Engineer: Arginine is the signature residue of this site, recurring across its surface. The target is a MarR family DNA-binding transcriptional regulator: MSDTTAPAPGATHAATHGTTRAAAARPRQEDIVTGIMRQWAQVHPDLDLEPIGVIGRINRCAALLQQAADAQLRPERLTRAEFDLLGTLRRSGRPLTAGELARETFASGAAVTKRLQRLEQQGLVERRTDERDRRVAHLTLTGAGRELADRALPDQLDREHALLAGLSPEHRAELADRLAELLLLLEGSVPRS

The starting design is a 63-residue minibinder: MTKEEKFDAYIESLWDAYAVVKGEMEKQGASEDELWDFYLAFSRFVDSEDAAFPAEMALLAAQ

Predicted structure:
């Protein structure tokens, strides 16, 4: 594509290599889900497998992104969920209760309690029991927690930009739009337990 | 128990099981990296279980 680095005047006459050759014909690399769908089509030729193509790819991408986030956070000895909890506290700008944190992070009270215990042990969050109701705790970032949150978010975003760089800006925007539509549908339809 | 309380108890039971396995790993001389890798893997499993938390709770948290 040196071909289009400038509004190329159709350097098509440079017949030696390439800008005149059709851009098509490079083999498409198959992702794992394409192969899985082909195998299932052989076993169950009458089934509509389209959901596998969508949901299988979402699940696989999520797993790979989770692995990437875990690798980046390893030097800090934080899980992604623990890091996101720091982000929630950083964005709020005020002390939050464990209940507020559970709601903000879409997690159970037990999950949030475990994460907070870990973050306290690391000196990133501090807890104060409410003087009037000992079942209530108020959580804030320590200075170290705030510094870590402010340093690590730009690093996370730089990595995530790099992961998505193989997609054009237009494809990234389209993907975000389609995922937003799906998320709204799922938030309205996921069964309650 | 409410559904929330039952779910919290389930999540807590998973971490109780983790503590048992971690303790045995420590007795066997697991490195800090091995213990971290186990914590990370177990935490991901628990997060996956926690993501099934009722949509009602997710709606409340969006306020």
């Amino acid at each position: 594509m040196s071909d289009t680095t400038a509004p190329a005047p159709g350097a098509t006459h440079a017949a030696t290599h390439g800008t005149t050759r059709a851009a098509a014909a490079r083999p498409r690399q198959e992702d794992i889900v394409t192969g899985i769908m082909r195998q299932w089509a052989q076993v169950h030729p009458d089934l509509d497998l389209e959901p596998i193509g969508v949901i299988g790819r979402i699940n696989r991408c999520a797993a790979l992104l989770q692995q990437a986030a875990d690798a980046q956070l390893r030097p800090e000895r934080l899980t992604r969920a623990e890091f996101d909890l720091l982000g929630t506290l950083r964005r709020s700008g005020r002390p939050l209760t464990a209940g507020e944190l559970a709601r903000e992070t879409f997690a159970s009270g037990a999950a949030v309690t475990k994460r907070l215990q870990r973050l306290e042990q690391q000196g990133l969050v501090e807890r104060r029991t409410d003087e009037r109701d000992r079942r209530v705790a108020h959580l804030t970032l320590t200075g170290a927690g705030r510094e870590l949150a402010d340093r690590a978010l730009p690093d996370q975003l730089d990595r995530e930009h790099a992961l998505l760089a193989g997609l054009s800006p237009e494809h990234r925007a389209e993907l975000a739009d389609r995922l937003a539509e799906l998320l709204l549908l799922l938030e309205g339809s996921v069964p309650r337990s | 128990m409410t559904k929330e309380e039952k779910f919290d108890a389930y999540i807590e039971s998973l971490w109780d099981a983790y503590a048992v396995v971690k303790g045995e790993m420590e007795k066997q001389g697991a490195s800090e990296d091995e213990l971290w890798d186990f914590y990370l893997a177990f935490s991901r499993f628990v997060d996956s279980e926690d993501a099934a938390f009722p949509a009602e709770m997710a709606l409340l948290a969006a306020q």

Analyst: Every structure here, and every gain or loss of binding, is computed rather than measured. Each variant mutates the parent, the best binder so far.

Engineer: Binder E32 grazes target R77, and A61 has no steady contact. With E32→R + A61→D, would the binder hold on more firmly?

Analyst: No, less firmly, the prediction says. R32 puts positive charge near target R77, suggesting repulsion, though D61, still out of contact, may contribute.

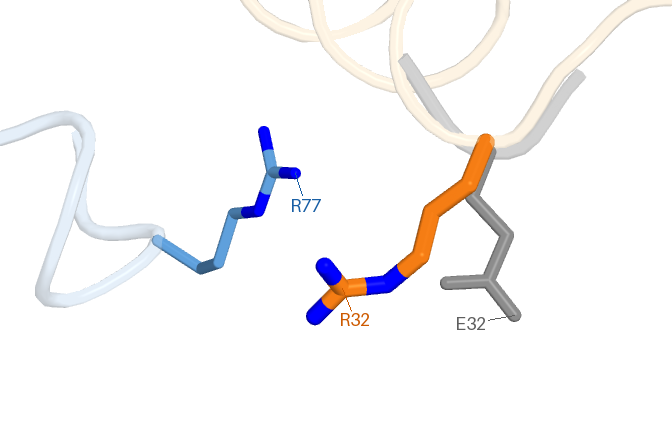
E32→R beside target R77, with the old side chain gray, the new one orange and the target blue. The close-ups each come from a single predicted structure, whose polar contacts are dashed; the description keeps to bonds found in a majority of the models.

Engineer: Binder Y39 lies against target T79, E82 and R118, hydrogen-bonding to E82. Does Y39→L reduce binding?

Analyst: Yes, predicted binding falls sharply. Leucine keeps only R118, probably because it lacks tyrosine's reach and hydroxyl.

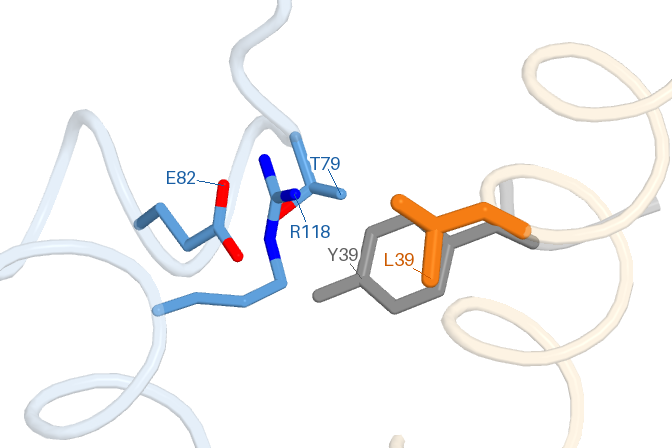
Y39→L with target T79, E82 and R118.

Engineer: Binder S43 brushes target T79, and R44 forms a salt bridge with target D70. Is binding preserved, improved or reduced following S43→L + R44→S?

Analyst: Greatly reduced in the model, which finds no reliable arrangement. Losing the bridge or crowding T79 could be responsible.

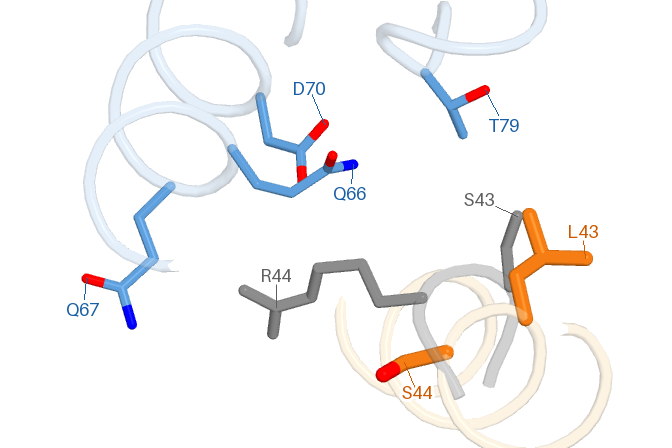
S43→L + R44→S with target Q66, Q67, D70 and T79.

Engineer: Binder W36 rests on target R74, R77, L78 and R118, while A61 and A62 lack steady contacts. Would W36→Y + A61→E + A62→Q tighten the grip?

Analyst: No, the predicted grip is far weaker. Y36 hydrogen-bonds to target L78's backbone but loses R118. The smaller ring is a suspect, though the other mutations may matter without touching the target.

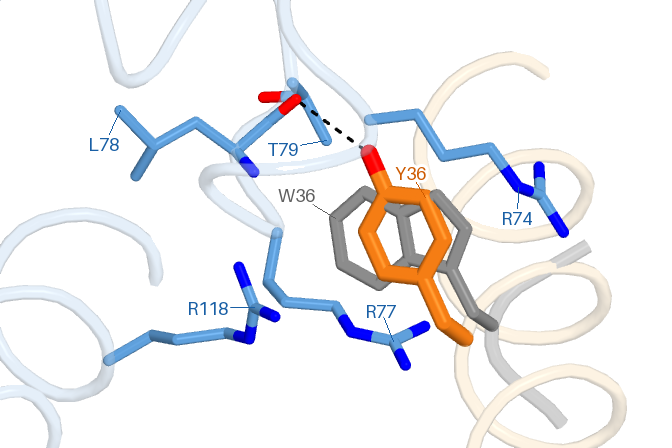
W36→Y with target R74, R77, L78, T79 and R118.

Engineer: Does removing that ring with W36→A alone reduce binding?

Analyst: Yes, computed binding drops. A36 retains only target R77, and the binder shifts, its Y39 leaving target T79. Tryptophan's broad face, well suited to lying against arginines, seems to steady the arrangement.

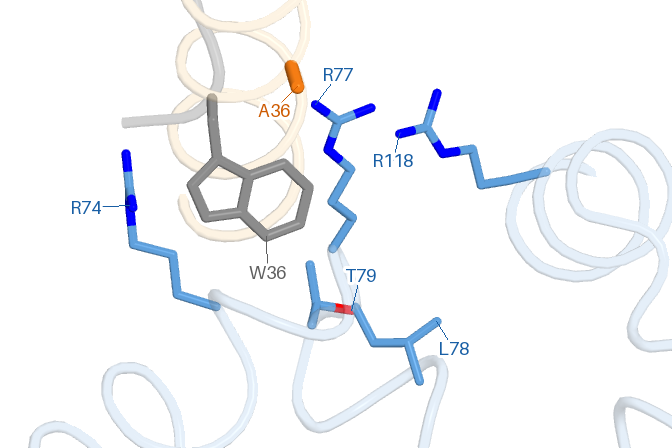
W36→A amid target R74, R77, L78, T79 and R118.

Engineer: Binder F53 leans on target S108. How does binding fare following W36→Q + F53→M?

Analyst: It is predicted to decline. Q36 touches target R77 and hydrogen-bonds to R118 but gives up R74 and L78, while M53 makes no lasting contact. Either loss of aromatic surface could matter.

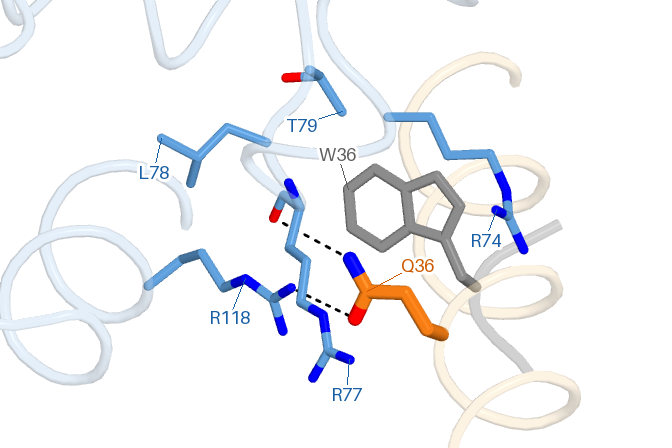
W36→Q with target R74, R77, L78, T79 and R118.

Engineer: Binder D8 sits against target A110 and hydrogen-bonds to its backbone. Would D8→E hold more firmly?

Analyst: No, about as firmly in the model. Glutamate also reaches target G109, but its extra flexibility may offset that. The starting design remains the parent.

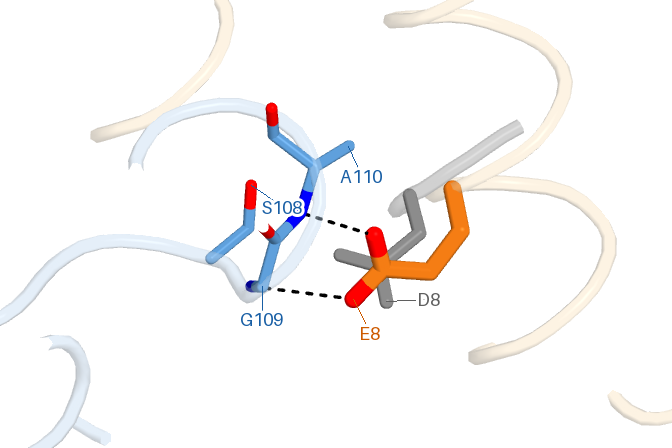
D8→E near target S108, G109 and A110.

Engineer: Back to D8 at target A110, and S43 at the edge of target T79. Does D8→N + S43→D reduce binding?

Analyst: No, predicted binding increases, making this the parent. N8 keeps the backbone bond. D43 hydrogen-bonds to target T79 and forms a salt bridge with R115, despite the like charge of nearby E82. Binder D47 also gains target R80. Better charge pairing is a plausible reason, but neither mutation is isolated.

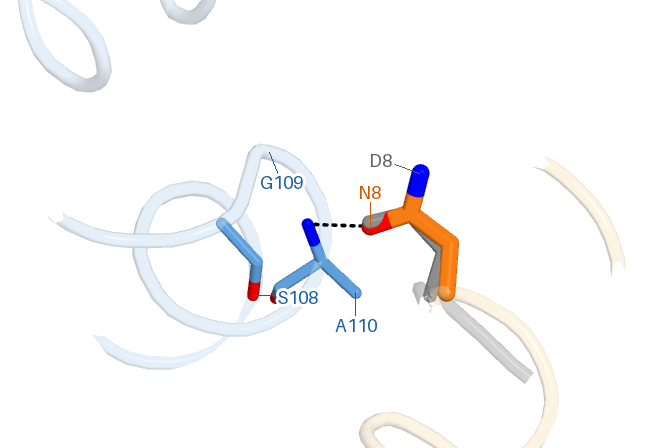
D8→N near target S108, G109 and A110.

Engineer: Binder L40 contacts target D70 and T79, D43 holds target T79 and R115, and L59 has no steady partner. Is binding preserved following L40→M + D43→I + L59→E?

Analyst: It is heavily reduced in the prediction, with no dependable placement. Isoleucine cannot replace aspartate's salt bridge, which may explain part of the loss.

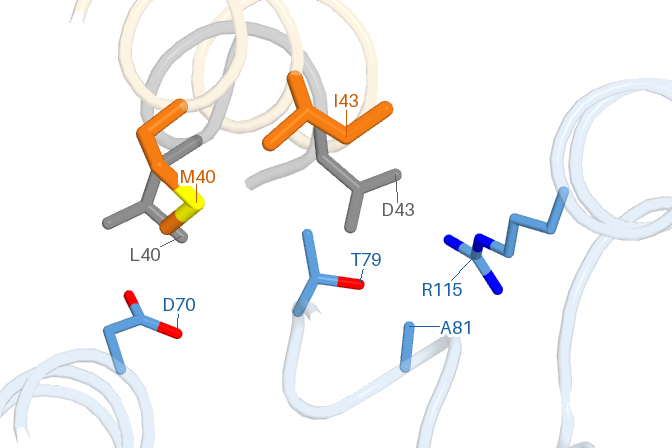
L40→M + D43→I with target D70, T79, A81 and R115.

Engineer: Binder W36 now covers target T79 as well. Would W36→L give a firmer hold?

Analyst: No, a much weaker one is predicted. Leucine keeps only target R74 and R77, and the binder slides. Hydrophobicity alone seems insufficient, though the contacts don't explain why leucine costs more than alanine did.

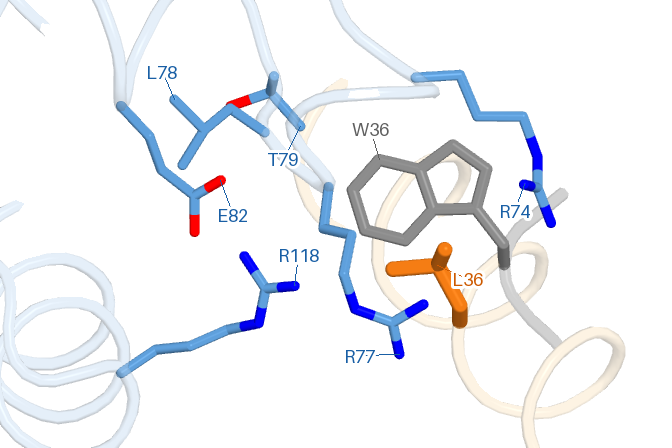
W36→L with target R74, R77, L78, T79, E82 and R118.

Engineer: Binder E12 touches target K114, D47 pairs with target R80 and R115, and P54 has no steady contact. Does E12→P + D47→A + P54→L reduce binding?

Analyst: Yes, severely in the model, leaving the binder's position uncertain. Alanine removes a charge partner, and proline may distort the first helix.

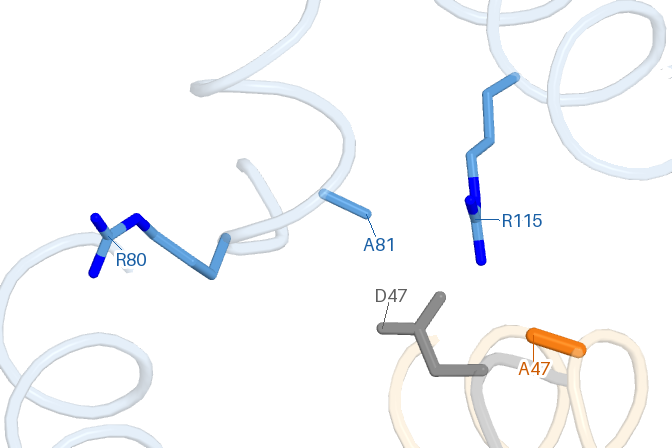
D47→A near target R80, A81 and R115.

Engineer: E12 again starts at target K114, while binder D50 nestles against target A107 and S108, hydrogen-bonding to the serine. What follows E12→M + D50→E?

Analyst: Predicted binding is reduced. E50 keeps those interactions and M12 adds target A110, so the contacts don't account for it.

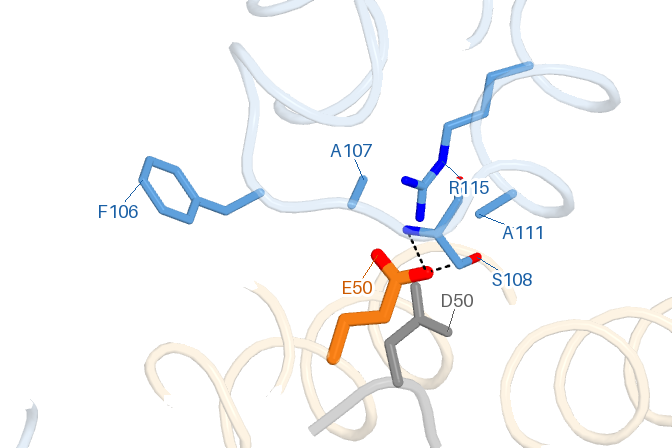
D50→E with target F106, A107, S108, A111 and R115.

Engineer: Binder R44 touches target Q66 and bridges to D70. Would R44→H hold more firmly?

Analyst: No, far less firmly by prediction. Histidine, shorter and mostly neutral, trades the bridge for a hydrogen bond. Binder I11, D47 and D50 lose contacts too, so the cost may reflect how this parent adjusts as a whole.

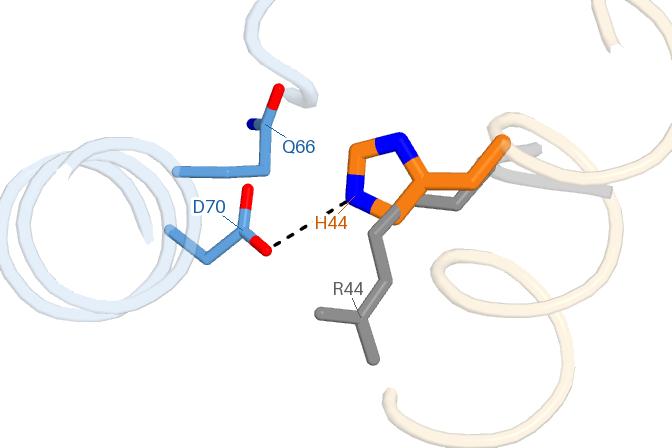
R44→H with target Q66 and D70.

Engineer: Binder W15 lies on target A111 and K114. Does W15→Y reduce binding?

Analyst: No, computed binding rises, and this becomes the parent. Y15 stays against target K114. The smaller ring may fit more comfortably, but no new contact explains the gain.

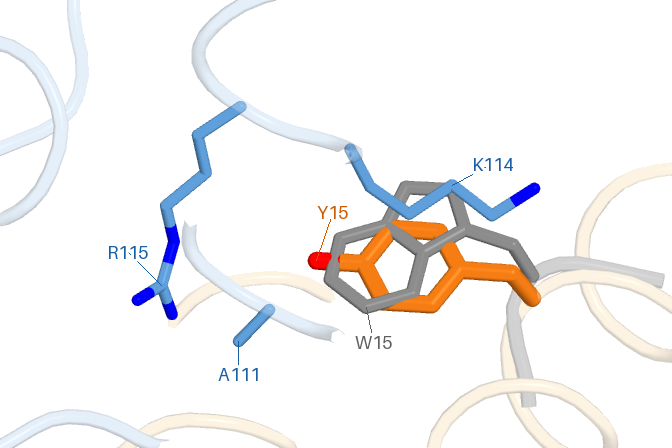
W15→Y with target A111, K114 and R115.

Engineer: Binder F7 rests on target S108, E12 skims target A110, and R44 still meets target Q66 and D70. Is binding preserved, improved or reduced following F7→H + E12→D + R44→H?

Analyst: Improved in the prediction, and all three carry forward. H44 now hydrogen-bonds to both Q66 and D70, while H7 and D12 only graze the target. Since R44→H alone hurt the earlier parent, its effect apparently depends on context, and no single mutation earns the credit.

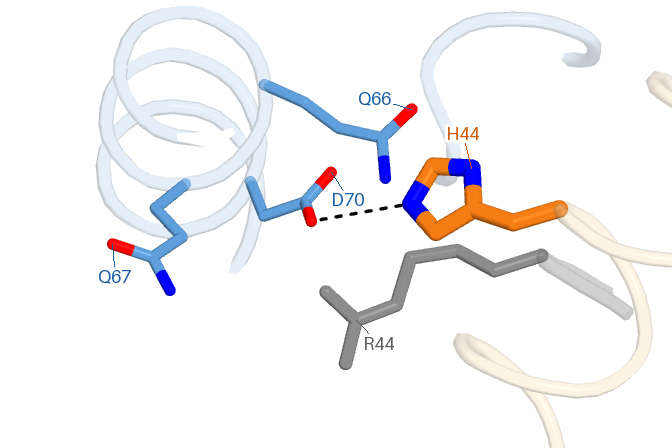
R44→H with target Q66, Q67 and D70.

Engineer: Binder I11 fits against target A110 and A111, D12 skims target A110 and K114, and D50 bonds to target S108. Would I11→Y + D12→V + D50→M strengthen the hold?

Analyst: No, the modelled hold is far weaker. Y11 moves to target S108, V12 drops out of contact, M50 loses the hydrogen bonds, and binder N8 leaves target A110. Added bulk and lost polarity may both disturb this patch.

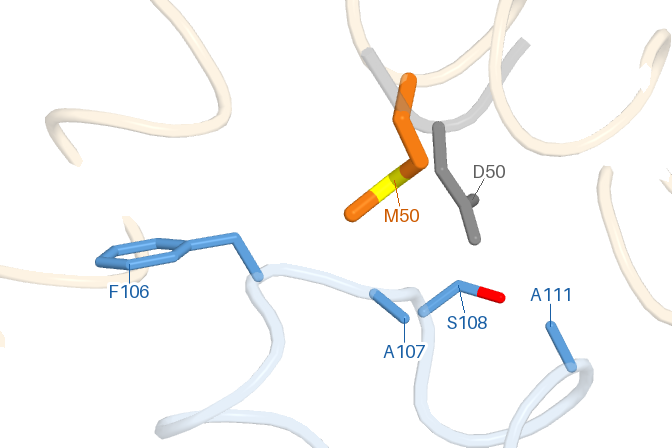
D50→M with target F106, A107, S108 and A111.

Engineer: Binder N8 bonds to the backbone of target G109 and A110, D47 pairs with target R80, and E56 brushes target S193. Does N8→S + D47→F + E56→P reduce binding?

Analyst: Yes, that is the prediction. The binder shifts, with S8 just reaching target A110, F47 grazing target R115, and P56 out of contact. The missing polar links are likely contributors, as is proline in a helix.

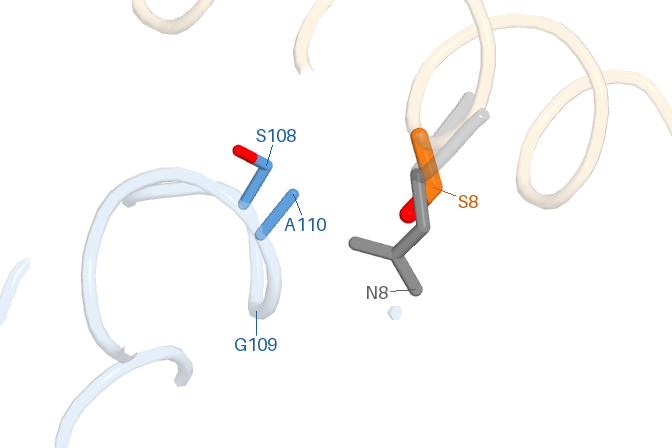
N8→S near target S108, G109 and A110.

Engineer: Binder Y15 now lies on target A111 and K114, Y39 on target T79, E82 and R118, and D50 on target A107 and S108. How does binding fare following Y15→D + Y39→E + D50→Q?

Analyst: Predicted binding plummets, and no convincing complex emerges. Both rings are gone, and E39 could repel target E82, but the causes cannot be separated.

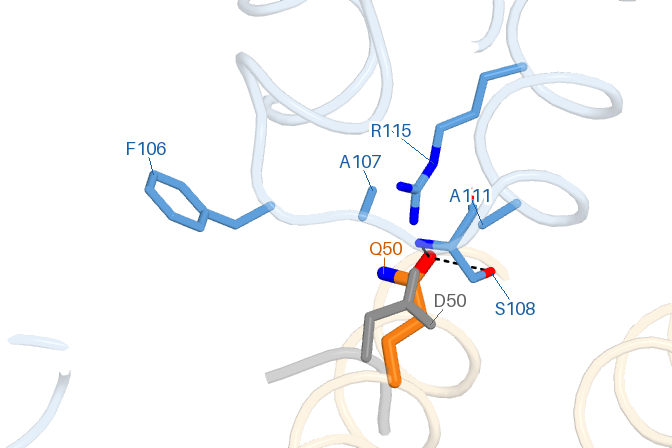
D50→Q with target F106, A107, S108, A111 and R115.

Engineer: Which design comes out best?

Analyst: The one carrying F7→H + D8→N + E12→D + W15→Y + S43→D + R44→H, with a confidently modelled interface and far better predicted binding than the start: MTKEEKHNAYIDSLYDAYAVVKGEMEKQGASEDELWDFYLAFDHFVDSEDAAFPAEMALLAAQ

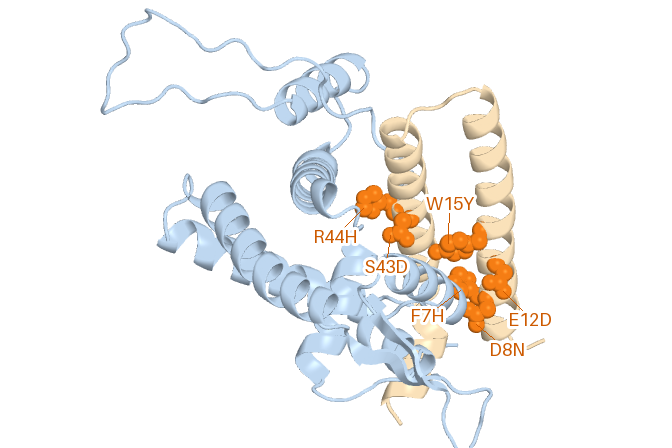
The final complex, with the target pale blue, the binder pale orange and side chains differing from the start as orange spheres.

Engineer: So what does this target want?

Analyst: The predictions favor broad aromatics on the binder's second helix: W36 against target R74, R77 and R118, and Y39 bonding to target E82, with L40 packed alongside. Around them, binder aspartates suit the target's arginines, D33 and D37 at R74, D43 at R115 and D47 at R80, while D50 bonds to target S108. Position 44 appears to want a polar partner for target D70, with histidine favored only in context. On the first helix, N8 meets the target's backbone, I11 its small alanines and Y15 its K114.

The predictions argue against shrinking binder residues 36 or 39. Less certainly, since these came with other mutations, they disfavor positive charge near target R77, helical prolines, and hydrophobic replacements at binder positions 43, 47 and 50.